# Fitting a minibinder to a polyketide cyclase

Our starting design is a 94-residue helical minibinder, set against a polyketide cyclase from Streptomycetaceae.

Target: MVNVSRQFTVATPMPVIIEYLKDFSRTEEWDPGTKSCTRIGSGAVEVGARWRNVSVFRGKETELTYRLVDLAANRVVFVGENKSVTTSDDISLAPAPGGTEVTYRAVLDFKGPLKLVAPFLGREFERLADEVEKQLPRILEELPGAAG

Starting design: DEMERMAGMSREELAELLRREMEEFEDAAEFLEQLKENLEELLEEERAEERRRRQPRRYRGLSEEEIEEILEVFIDVMEELIEREKERMRRRRQ

Structure prediction before any mutation:
Amino acid sequence: MVNVSRQFTVATPMPVIIEYLKDFSRTEEWDPGTKSCTRIGSGAVEVGARWRNVSVFRGKETELTYRLVDLAANRVVFVGENKSVTTSDDISLAPAPGGTEVTYRAVLDFKGPLKLVAPFLGREFERLADEVEKQLPRILEELPGAAG
Amino acid sequence: DEMERMAGMSREELAELLRREMEEFEDAAEFLEQLKENLEELLEEERAEERRRRQPRRYRGLSEEEIEEILEVFIDVMEELIEREKERMRRRRQ
């Protein structure tokens, strides 16, 4: 099991952040590992919404199906899965001086022989998380309504 | 924690651990080849980083040497399993 976590503060109001992050297709904008992320189905984004995510890791593409499993005023949680891995992306918000504190937690639970190998990939996952911590705050503060 | 357990194992114990995981995993020769390639790339990256660095580095409680030994055992086992699977497929087609 691989765990990464990052925490940062942005000026952006919580409702603006949640509205942006609940749409997992937006990962194309802030997640360096995502090549494409396309909604499966249609309608409002609510718990049960799904996306086809094509990620690139170490130069290789892998596809996961993601599902929104928790959506609240202060939290969004996505679970991704394919034959090799189950992932969890858990983003929670709290009030902070000058804005909103964002905590991003990713858990990757690899299956079969990858359970033994994946811990050795931790440095690569930490590098990806560093890039998220760099890109996501910038994007959130540039959103319409961020200065509310 | 899993890495710490593996660092305490002999080469034979590590090989048996990987074989056990492989036996219960639905796989095709292509998946095994891809996994082996990923391990080889990881090992090369570890060795390249070690060559650039003058100070010993530990990762999750393991030395660079311990990490490399585990990866080498895994690669050897993967190669063995891939060759066995390819031999089985050839025999079934004849």
């Amino acid at each position: 099991m691989v765990n990464v976590s990052r925490q940062f503060t942005v000026a952006t109001p919580m409702p603006v952040i949640i509205e942006y992050l609940k749409d997992f297709s937006r990962t194309e904008e802030w997640d360096p590992g995502t090549k494409s992320c396309t909604r499966i189905g249609s309608g409002a984004v609510e718990v049960g919404a799904r996306w086809r995510n094509v990620s690139v890791f170490r130069g290789k593409e892998t596809e996961l199906t993601y599902r929104l499993v928790d959506l609240a005023a202060n939290r969004v949680v996505f679970v991704g899965e394919n034959k090799s891995v189950t992932t969890s992306d858990d983003i929670s918000l709290a009030p902070a001086p000058g804005g909103t504190e964002v905590t991003y937690r990713a858990v990757l639970d690899f299956k079969g022989p990858l359970k033994l190998v994946a811990p050795f990939l931790g440095r690569e996952f930490e590098r990806l998380a560093d890039e998220v911590e760099k890109q996501l705050p910038r994007i959130l503060e540039e959103l319409p309504g961020a200065a509310g | 924690d899993e890495m710490e357990r593996m660092a305490g194992m002999s080469r034979e114990e590590l090989a048996e651990l990987l074989r056990r995981e492989m036996e219960e995993f639905e796989d095709a020769a292509e998946f095994l080849e891809q996994l082996k390639e990923n391990l080889e790339e990881l090992l090369e990256e570890e060795r390249a980083e070690e060559r650039r660095r003058r100070q010993p580095r530990r990762y999750r409680g393991l030395s660079e040497e311990e990490i490399e030994e585990i990866l080498e055992v895994f690669i050897d086992v993967m190669e063995e399993l891939i060759e066995r699977e390819k031999e089985r497929m050839r025999r079934r087609r004849q």

The binder's four helices gather around a mostly hydrophobic stretch of the target, from Pro113 to Leu121. Alongside, glutamates on binder helix 3 form salt bridges with target Arg58 and Lys60.

All structures and binding effects here are computed, with nothing measured. Each variant is compared with the baseline, the best design so far. Changes are always in the binder, and target residues are marked as such.

## The binder's loops and the target's prolines

What happens with methionine 6 to leucine, phenylalanine 25 to aspartate and tyrosine 59 to phenylalanine?

Result: The trio is predicted to be very harmful, and yields no reliable complex. Met6 normally rests on target Leu116 and Phe120, and Phe25 on target Pro113, an unpromising partner for a charge. Phenylalanine at 59 also lacks the hydroxyl that could hydrogen-bond to the target backbone.

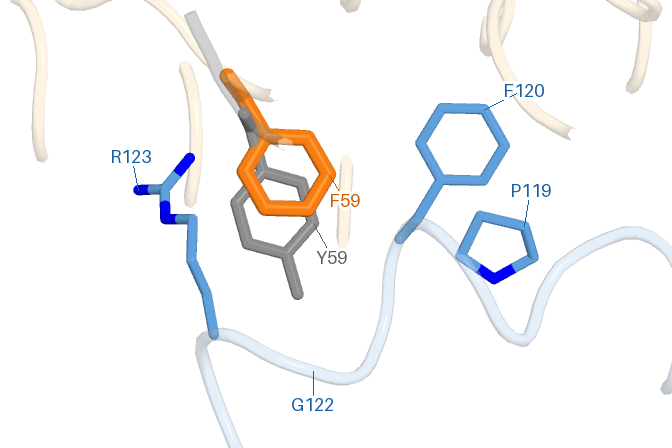
Tyrosine 59 to phenylalanine near target Pro119, Phe120 and Arg123, with the old side chain gray, the new one orange and the target blue. In every panel, a dashed line is a polar contact in that particular model; the text counts only contacts that most of the models share.

How about phenylalanine 25 to tyrosine, alanine 28 to aspartate and tyrosine 59 to leucine?

Result: This set is predicted to be helpful and becomes the baseline. Tyr25 keeps a ring against target Pro113, Asp28 finds no stable partner, and Leu59 only grazes target Pro119. The contacts don't explain the gain, but the backbone hydrogen bonds from 59 appear dispensable.

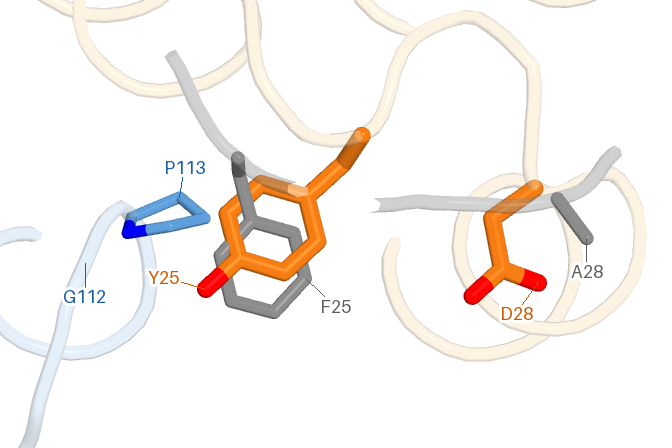
Phenylalanine 25 to tyrosine and alanine 28 to aspartate near target Gly112 and Pro113, with the old binder overlaid on the new pose.

## Helix 3 and the target's basic edge

What comes of methionine 22 to leucine with glutamine 34 to phenylalanine?

Result: The pair is predicted to be very harmful, with no dependable pose. In the baseline, Met22 touches target Pro113 and Gln34 lies against target Lys60. A branched leucine or a bulky ring may fit poorly where these flexible chains sit.

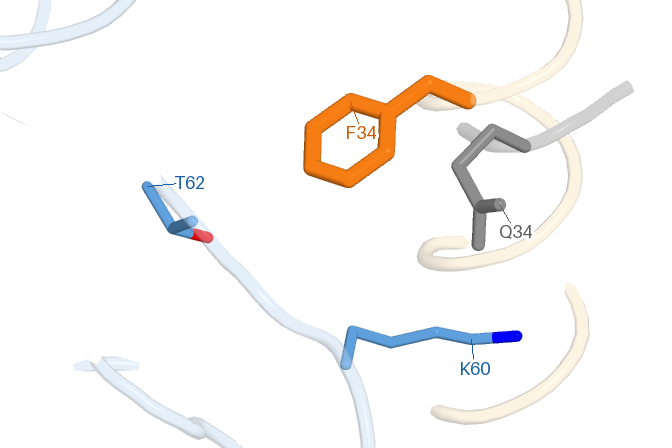
Glutamine 34 to phenylalanine near target Lys60 and Thr62.

And if we trim helix 3, with glutamine 34 to alanine and glutamate 41 to alanine?

Result: Trimming is predicted to be harmful. Both positions let go of target Lys60, costing Glu41's salt bridge, and Ala41 merely brushes target Arg58. Binder Glu21 also loses its bridge to target Lys115. Alanine probably lacks the reach and charge this edge suits.

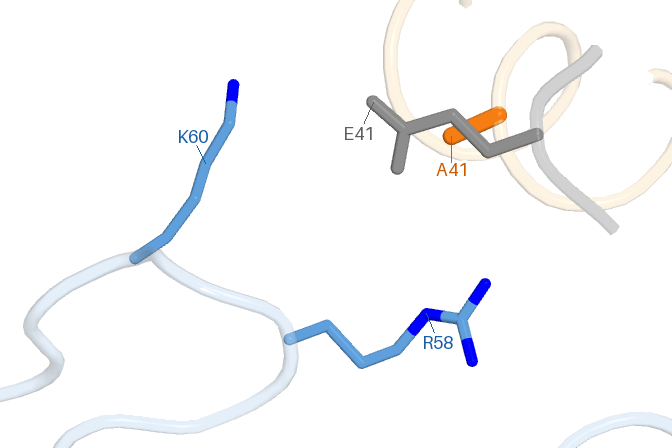
Glutamate 41 to alanine near target Arg58 and Lys60.

## Around target Leu116 and Phe120

What do methionine 3 to asparagine, methionine 6 to aspartate and leucine 18 to valine do?

Result: They are predicted to be strongly harmful, leaving the binder's placement uncertain. The original residues together cover target Leu116, Pro119 and Phe120. Two polar replacements and a shorter one plausibly strip that hydrophobic cover.

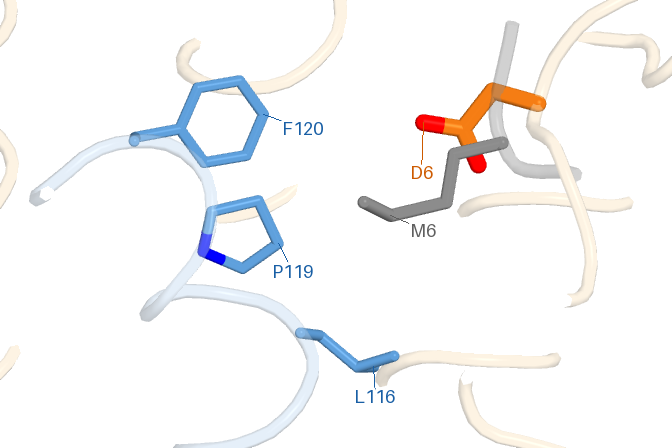
Methionine 6 to aspartate near target Leu116, Pro119 and Phe120, with the variant overlaid on the earlier pose.

How does glutamate 21 to histidine fare alongside glutamine 34 to methionine?

Result: This variant is predicted to be very harmful. His21 still packs against target Gly112, Pro113 and Leu116, but the salt bridge to target Lys115 is gone. Met34 leaves target Lys60, and binder Glu46 loses its bridge to target Arg123. Lost charge pairing may contribute.

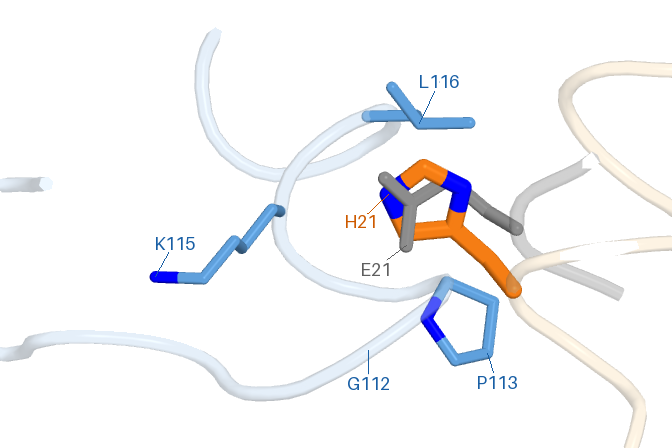
Glutamate 21 to histidine near target Gly112, Pro113, Lys115 and Leu116.

What about glutamate 21 to glutamine with leucine 71 to asparagine?

Result: Together they are predicted to be highly harmful, and no convincing complex emerges. Glutamine keeps Glu21's shape without the charge that pairs with target Lys115. Asparagine puts an amide where helix 4 meets target Phe120. Either could be responsible.

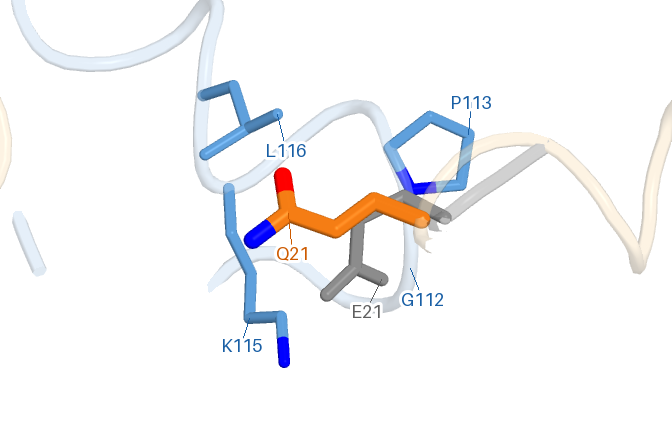
Glutamate 21 to glutamine near target Lys115 and Leu116, with the variant overlaid on the earlier pose.

What follows from leucine 17 to serine, leucine 42 to phenylalanine and leucine 71 to isoleucine?

Result: These changes are predicted to be very harmful, again without a trustworthy pose. Leu17 ordinarily meets target Leu116, while Leu42 and Leu71 both touch target Phe120. Serine removes hydrophobic bulk, and the other two may have unsuitable shapes despite being nonpolar.

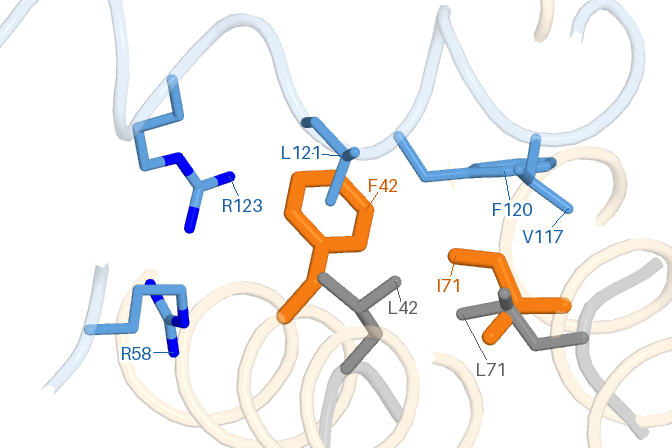
Leucine 42 to phenylalanine and leucine 71 to isoleucine near target Arg58, Phe120 and Leu121.

And tyrosine 25 to phenylalanine with leucine 71 to methionine?

Result: Though conservative, the pair is predicted to be very harmful and cannot be placed reliably. In the baseline these positions meet target Pro113 and Phe120, respectively. The starting design docks with Phe25, so suspicion leans toward Met71, although the backgrounds differ.

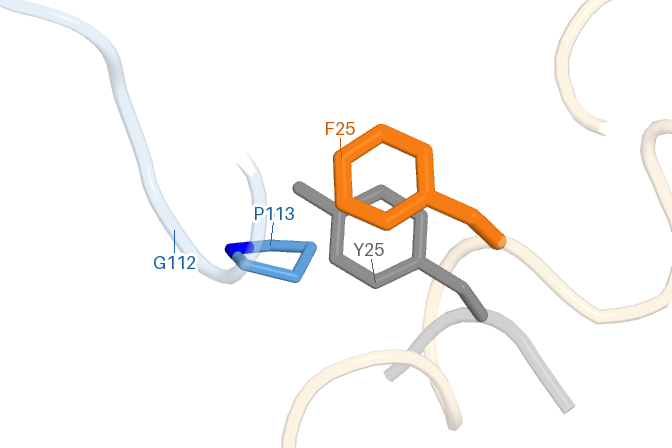
Tyrosine 25 to phenylalanine near target Gly112 and Pro113.

## Target Pro113 and the surrounding rim

What happens in helix 3 with leucine 35 to asparagine and glutamate 50 to isoleucine?

Result: The combination is predicted to be helpful and is carried forward. Where Leu35 only skims target Pro113, Leu114 and Val117, Asn35 settles against that proline. Position 50 has no steady contact either way. The pose shifts: binder Met3, Leu18 and Met22 gain contacts while Met6, Glu21 and Tyr25 lose some. This reseating may be the benefit.

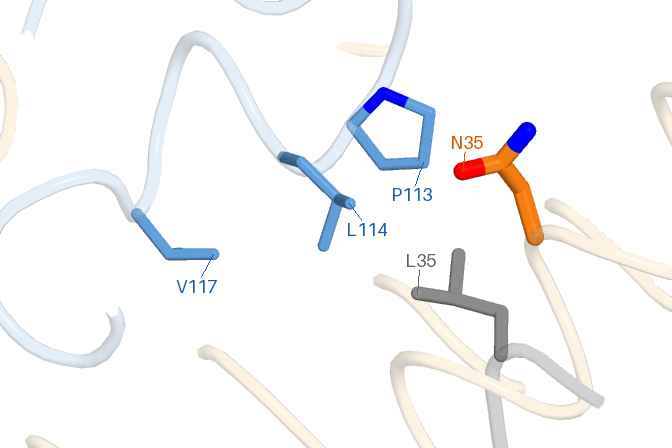
Leucine 35 to asparagine near target Pro113, Leu114 and Val117.

How does the new baseline take leucine 18 to phenylalanine and glutamate 41 to aspartate?

Result: The swaps are predicted to be harmful. Phe18 keeps target Pro113 and Leu116, and the shorter Asp41 still bridges to target Lys60 without packing against it. Elsewhere, contacts grow at target Pro113 but lapse at Val117, Gly112 and Lys83. No clear cause stands out.

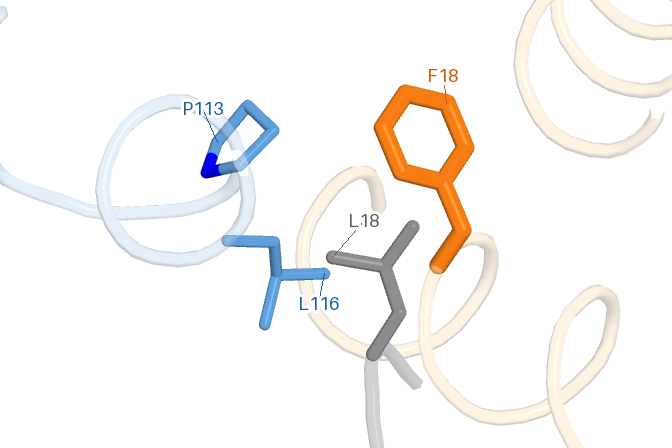
Leucine 18 to phenylalanine near target Pro113 and Leu116.

What about leucine 17 to phenylalanine with leucine 59 to tyrosine?

Result: Adding these rings is predicted to be very harmful. Tyr59 regains a hydrogen bond to the backbone of target Pro119 but leaves target Phe120. Binder positions 2, 17 and 18 all lose target Leu116, and Glu21's salt bridge breaks. Uncovering that leucine probably outweighs the hydrogen bond.

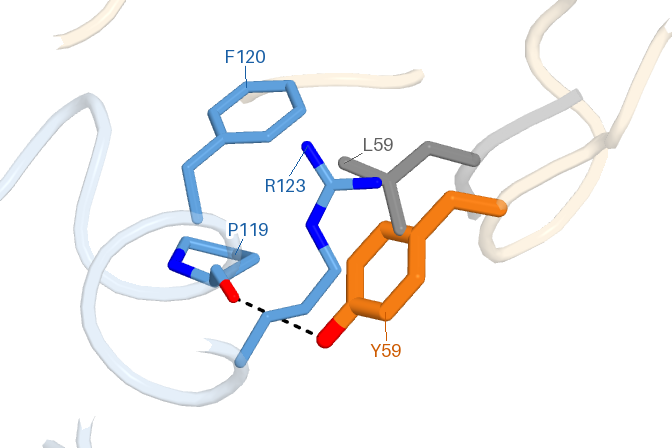
Leucine 59 to tyrosine near target Pro119, Phe120 and Arg123.

How do tyrosine 25 to methionine and arginine 60 to glutamate, both in loops, turn out?

Result: They are predicted to be harmful. Met25 sits closer to target Lys111 and Gly112 than tyrosine does, but binder Phe31 loses both, perhaps displaced. Glu60 still touches target Pro119, so the cost of reversing its charge is unclear.

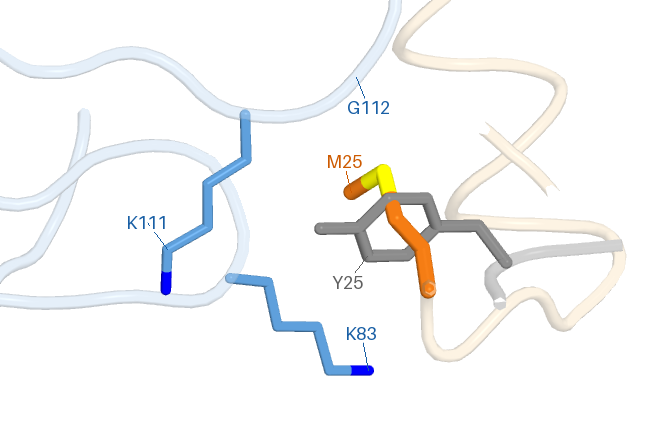
Tyrosine 25 to methionine near target Lys83, Lys111 and Gly112.

What comes of glutamate 2 to tyrosine and asparagine 38 to isoleucine?

Result: This pair is predicted to be helpful and forms the next baseline. Tyr2 keeps target Leu116 and adds target Lys115, while Ile38 offers target Leu114 a hydrocarbon in place of an amide. Binder Phe31 gains target Ser84, and Met78 reaches target Pro113. Better nonpolar packing may compensate for Glu41 losing its bridge to target Lys60.

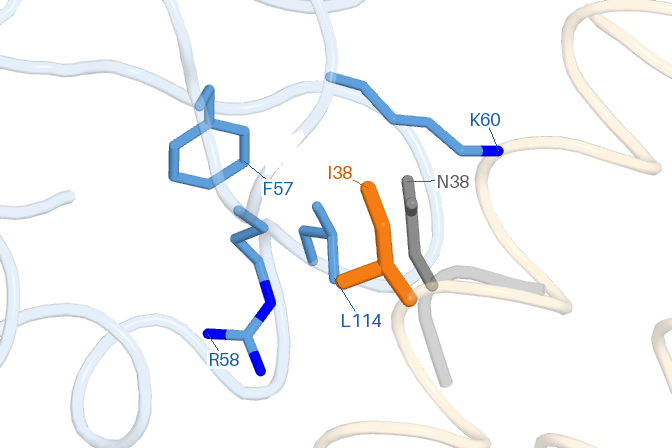
Asparagine 38 to isoleucine near target Phe57, Arg58, Lys60 and Leu114.

## Both ends of the hydrophobic stretch

What is the effect of arginine 60 to alanine with isoleucine 70 to glutamate?

Result: The variant is predicted to be harmful. Ala60 no longer reaches target Pro119, and Glu70 gives up isoleucine's light touch on target Val117. Binder Met3 leaves that valine too, though Leu39 gains it. A charge near this nonpolar patch may be unwelcome.

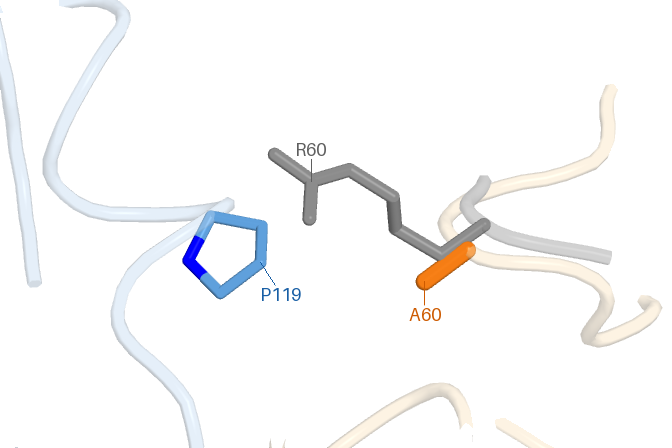
Arginine 60 to alanine near target Pro119.

And leucine 18 to glycine, tyrosine 25 to glutamine and arginine 60 to tyrosine?

Result: The three are predicted to be strongly harmful. Tyr60 adds target Phe120 and a backbone hydrogen bond to target Pro119, while position 25 stays marginal. Gly18, however, loses target Pro113 and scarcely meets target Leu116. Glycine leaves a gap and tends to weaken helices, making it the likeliest cause.

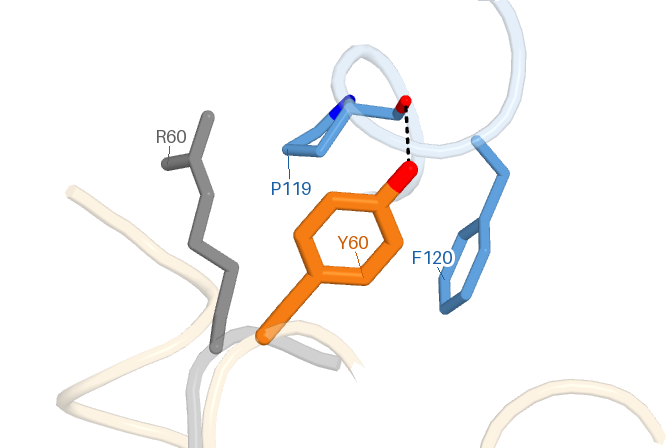
Arginine 60 to tyrosine near target Pro119 and Phe120.

How do methionine 3 to leucine and phenylalanine 31 to leucine fare?

Result: The two leucines are predicted to be harmful. Leu3 holds target Pro119 and Phe120 but misses Val117. Leu31 retains target Lys83 while losing Ser84, Lys111 and Gly112. Leucine seems to lack methionine's reach and phenylalanine's breadth.

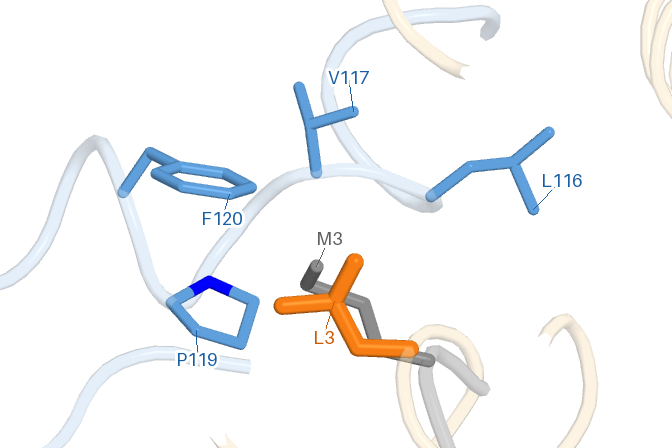
Methionine 3 to leucine near target Leu116, Val117, Pro119 and Phe120.

What about methionine 22 to tyrosine with methionine 78 to valine?

Result: Replacing these methionines is predicted to be very harmful. Tyr22 keeps target Pro113 but loses Gly112, and the short Val78 falls out of contact. Other binder residues gain that proline, yet Leu18 leaves it and Leu17 leaves target Leu116. Methionine's flexible length may suit this spot better.

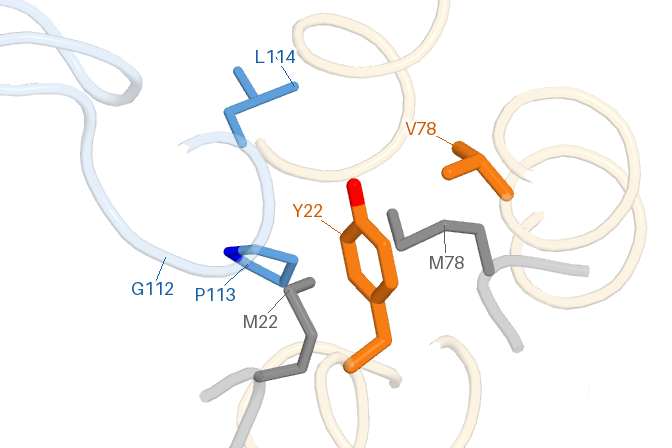
Methionine 22 to tyrosine and methionine 78 to valine near target Gly112, Pro113 and Leu114.

## What this target wants

The best design carries Tyr2, Tyr25, Asp28, Asn35, Ile38, Ile50 and Leu59. It is predicted to bind far better than the start, with a confidently modelled interface.

Final design: DYMERMAGMSREELAELLRREMEEYEDDAEFLEQNKEILEELLEEERAEIRRRRQPRRLRGLSEEEIEEILEVFIDVMEELIEREKERMRRRRQ

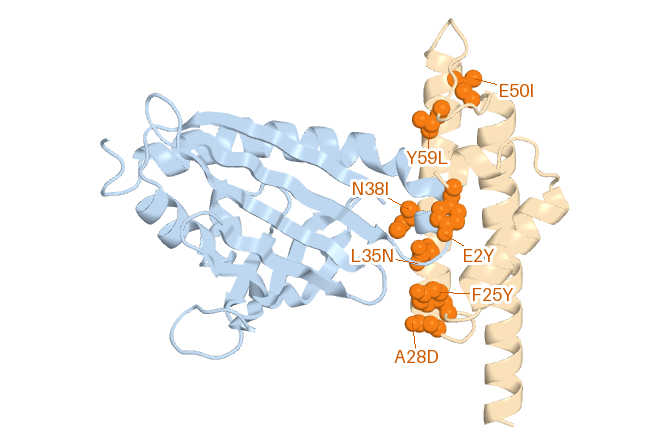
The final complex, with the target pale blue, the binder pale orange and side chains that differ from the start as orange spheres.

Every variant combines changes, so individual preferences are inferences. The predictions favor a close hydrophobic fit around target Pro113, Leu116 and Phe120. Binder Leu18, Met22 and Met78 enclose the proline, joined by the small amide of Asn35. Tyr2, Met6, Leu17, Leu18 and Phe74 cover target Leu116, while Met3, Leu42, Leu59, Ile67 and Leu71 meet target Phe120.

At the rim, they favor a broad ring at binder position 31, a nonpolar chain at 38 and a long one at 60. Acidic binder residues complement the target's basic ones: Glu21 pairs with Lys115, Asp28 and Glu30 with Lys83, Glu37 with Lys60, and Glu41 and Glu45 with Arg58.

The predictions argue against neutralizing binder Glu21, putting small or polar residues at 3, 6, 17 or 18, and crowding 17, 18, 22 or 42 with rings. Even mild swaps at 71 appear only in much poorer variants, and an extra backbone hydrogen bond does not seem to repay lost packing on target Leu116.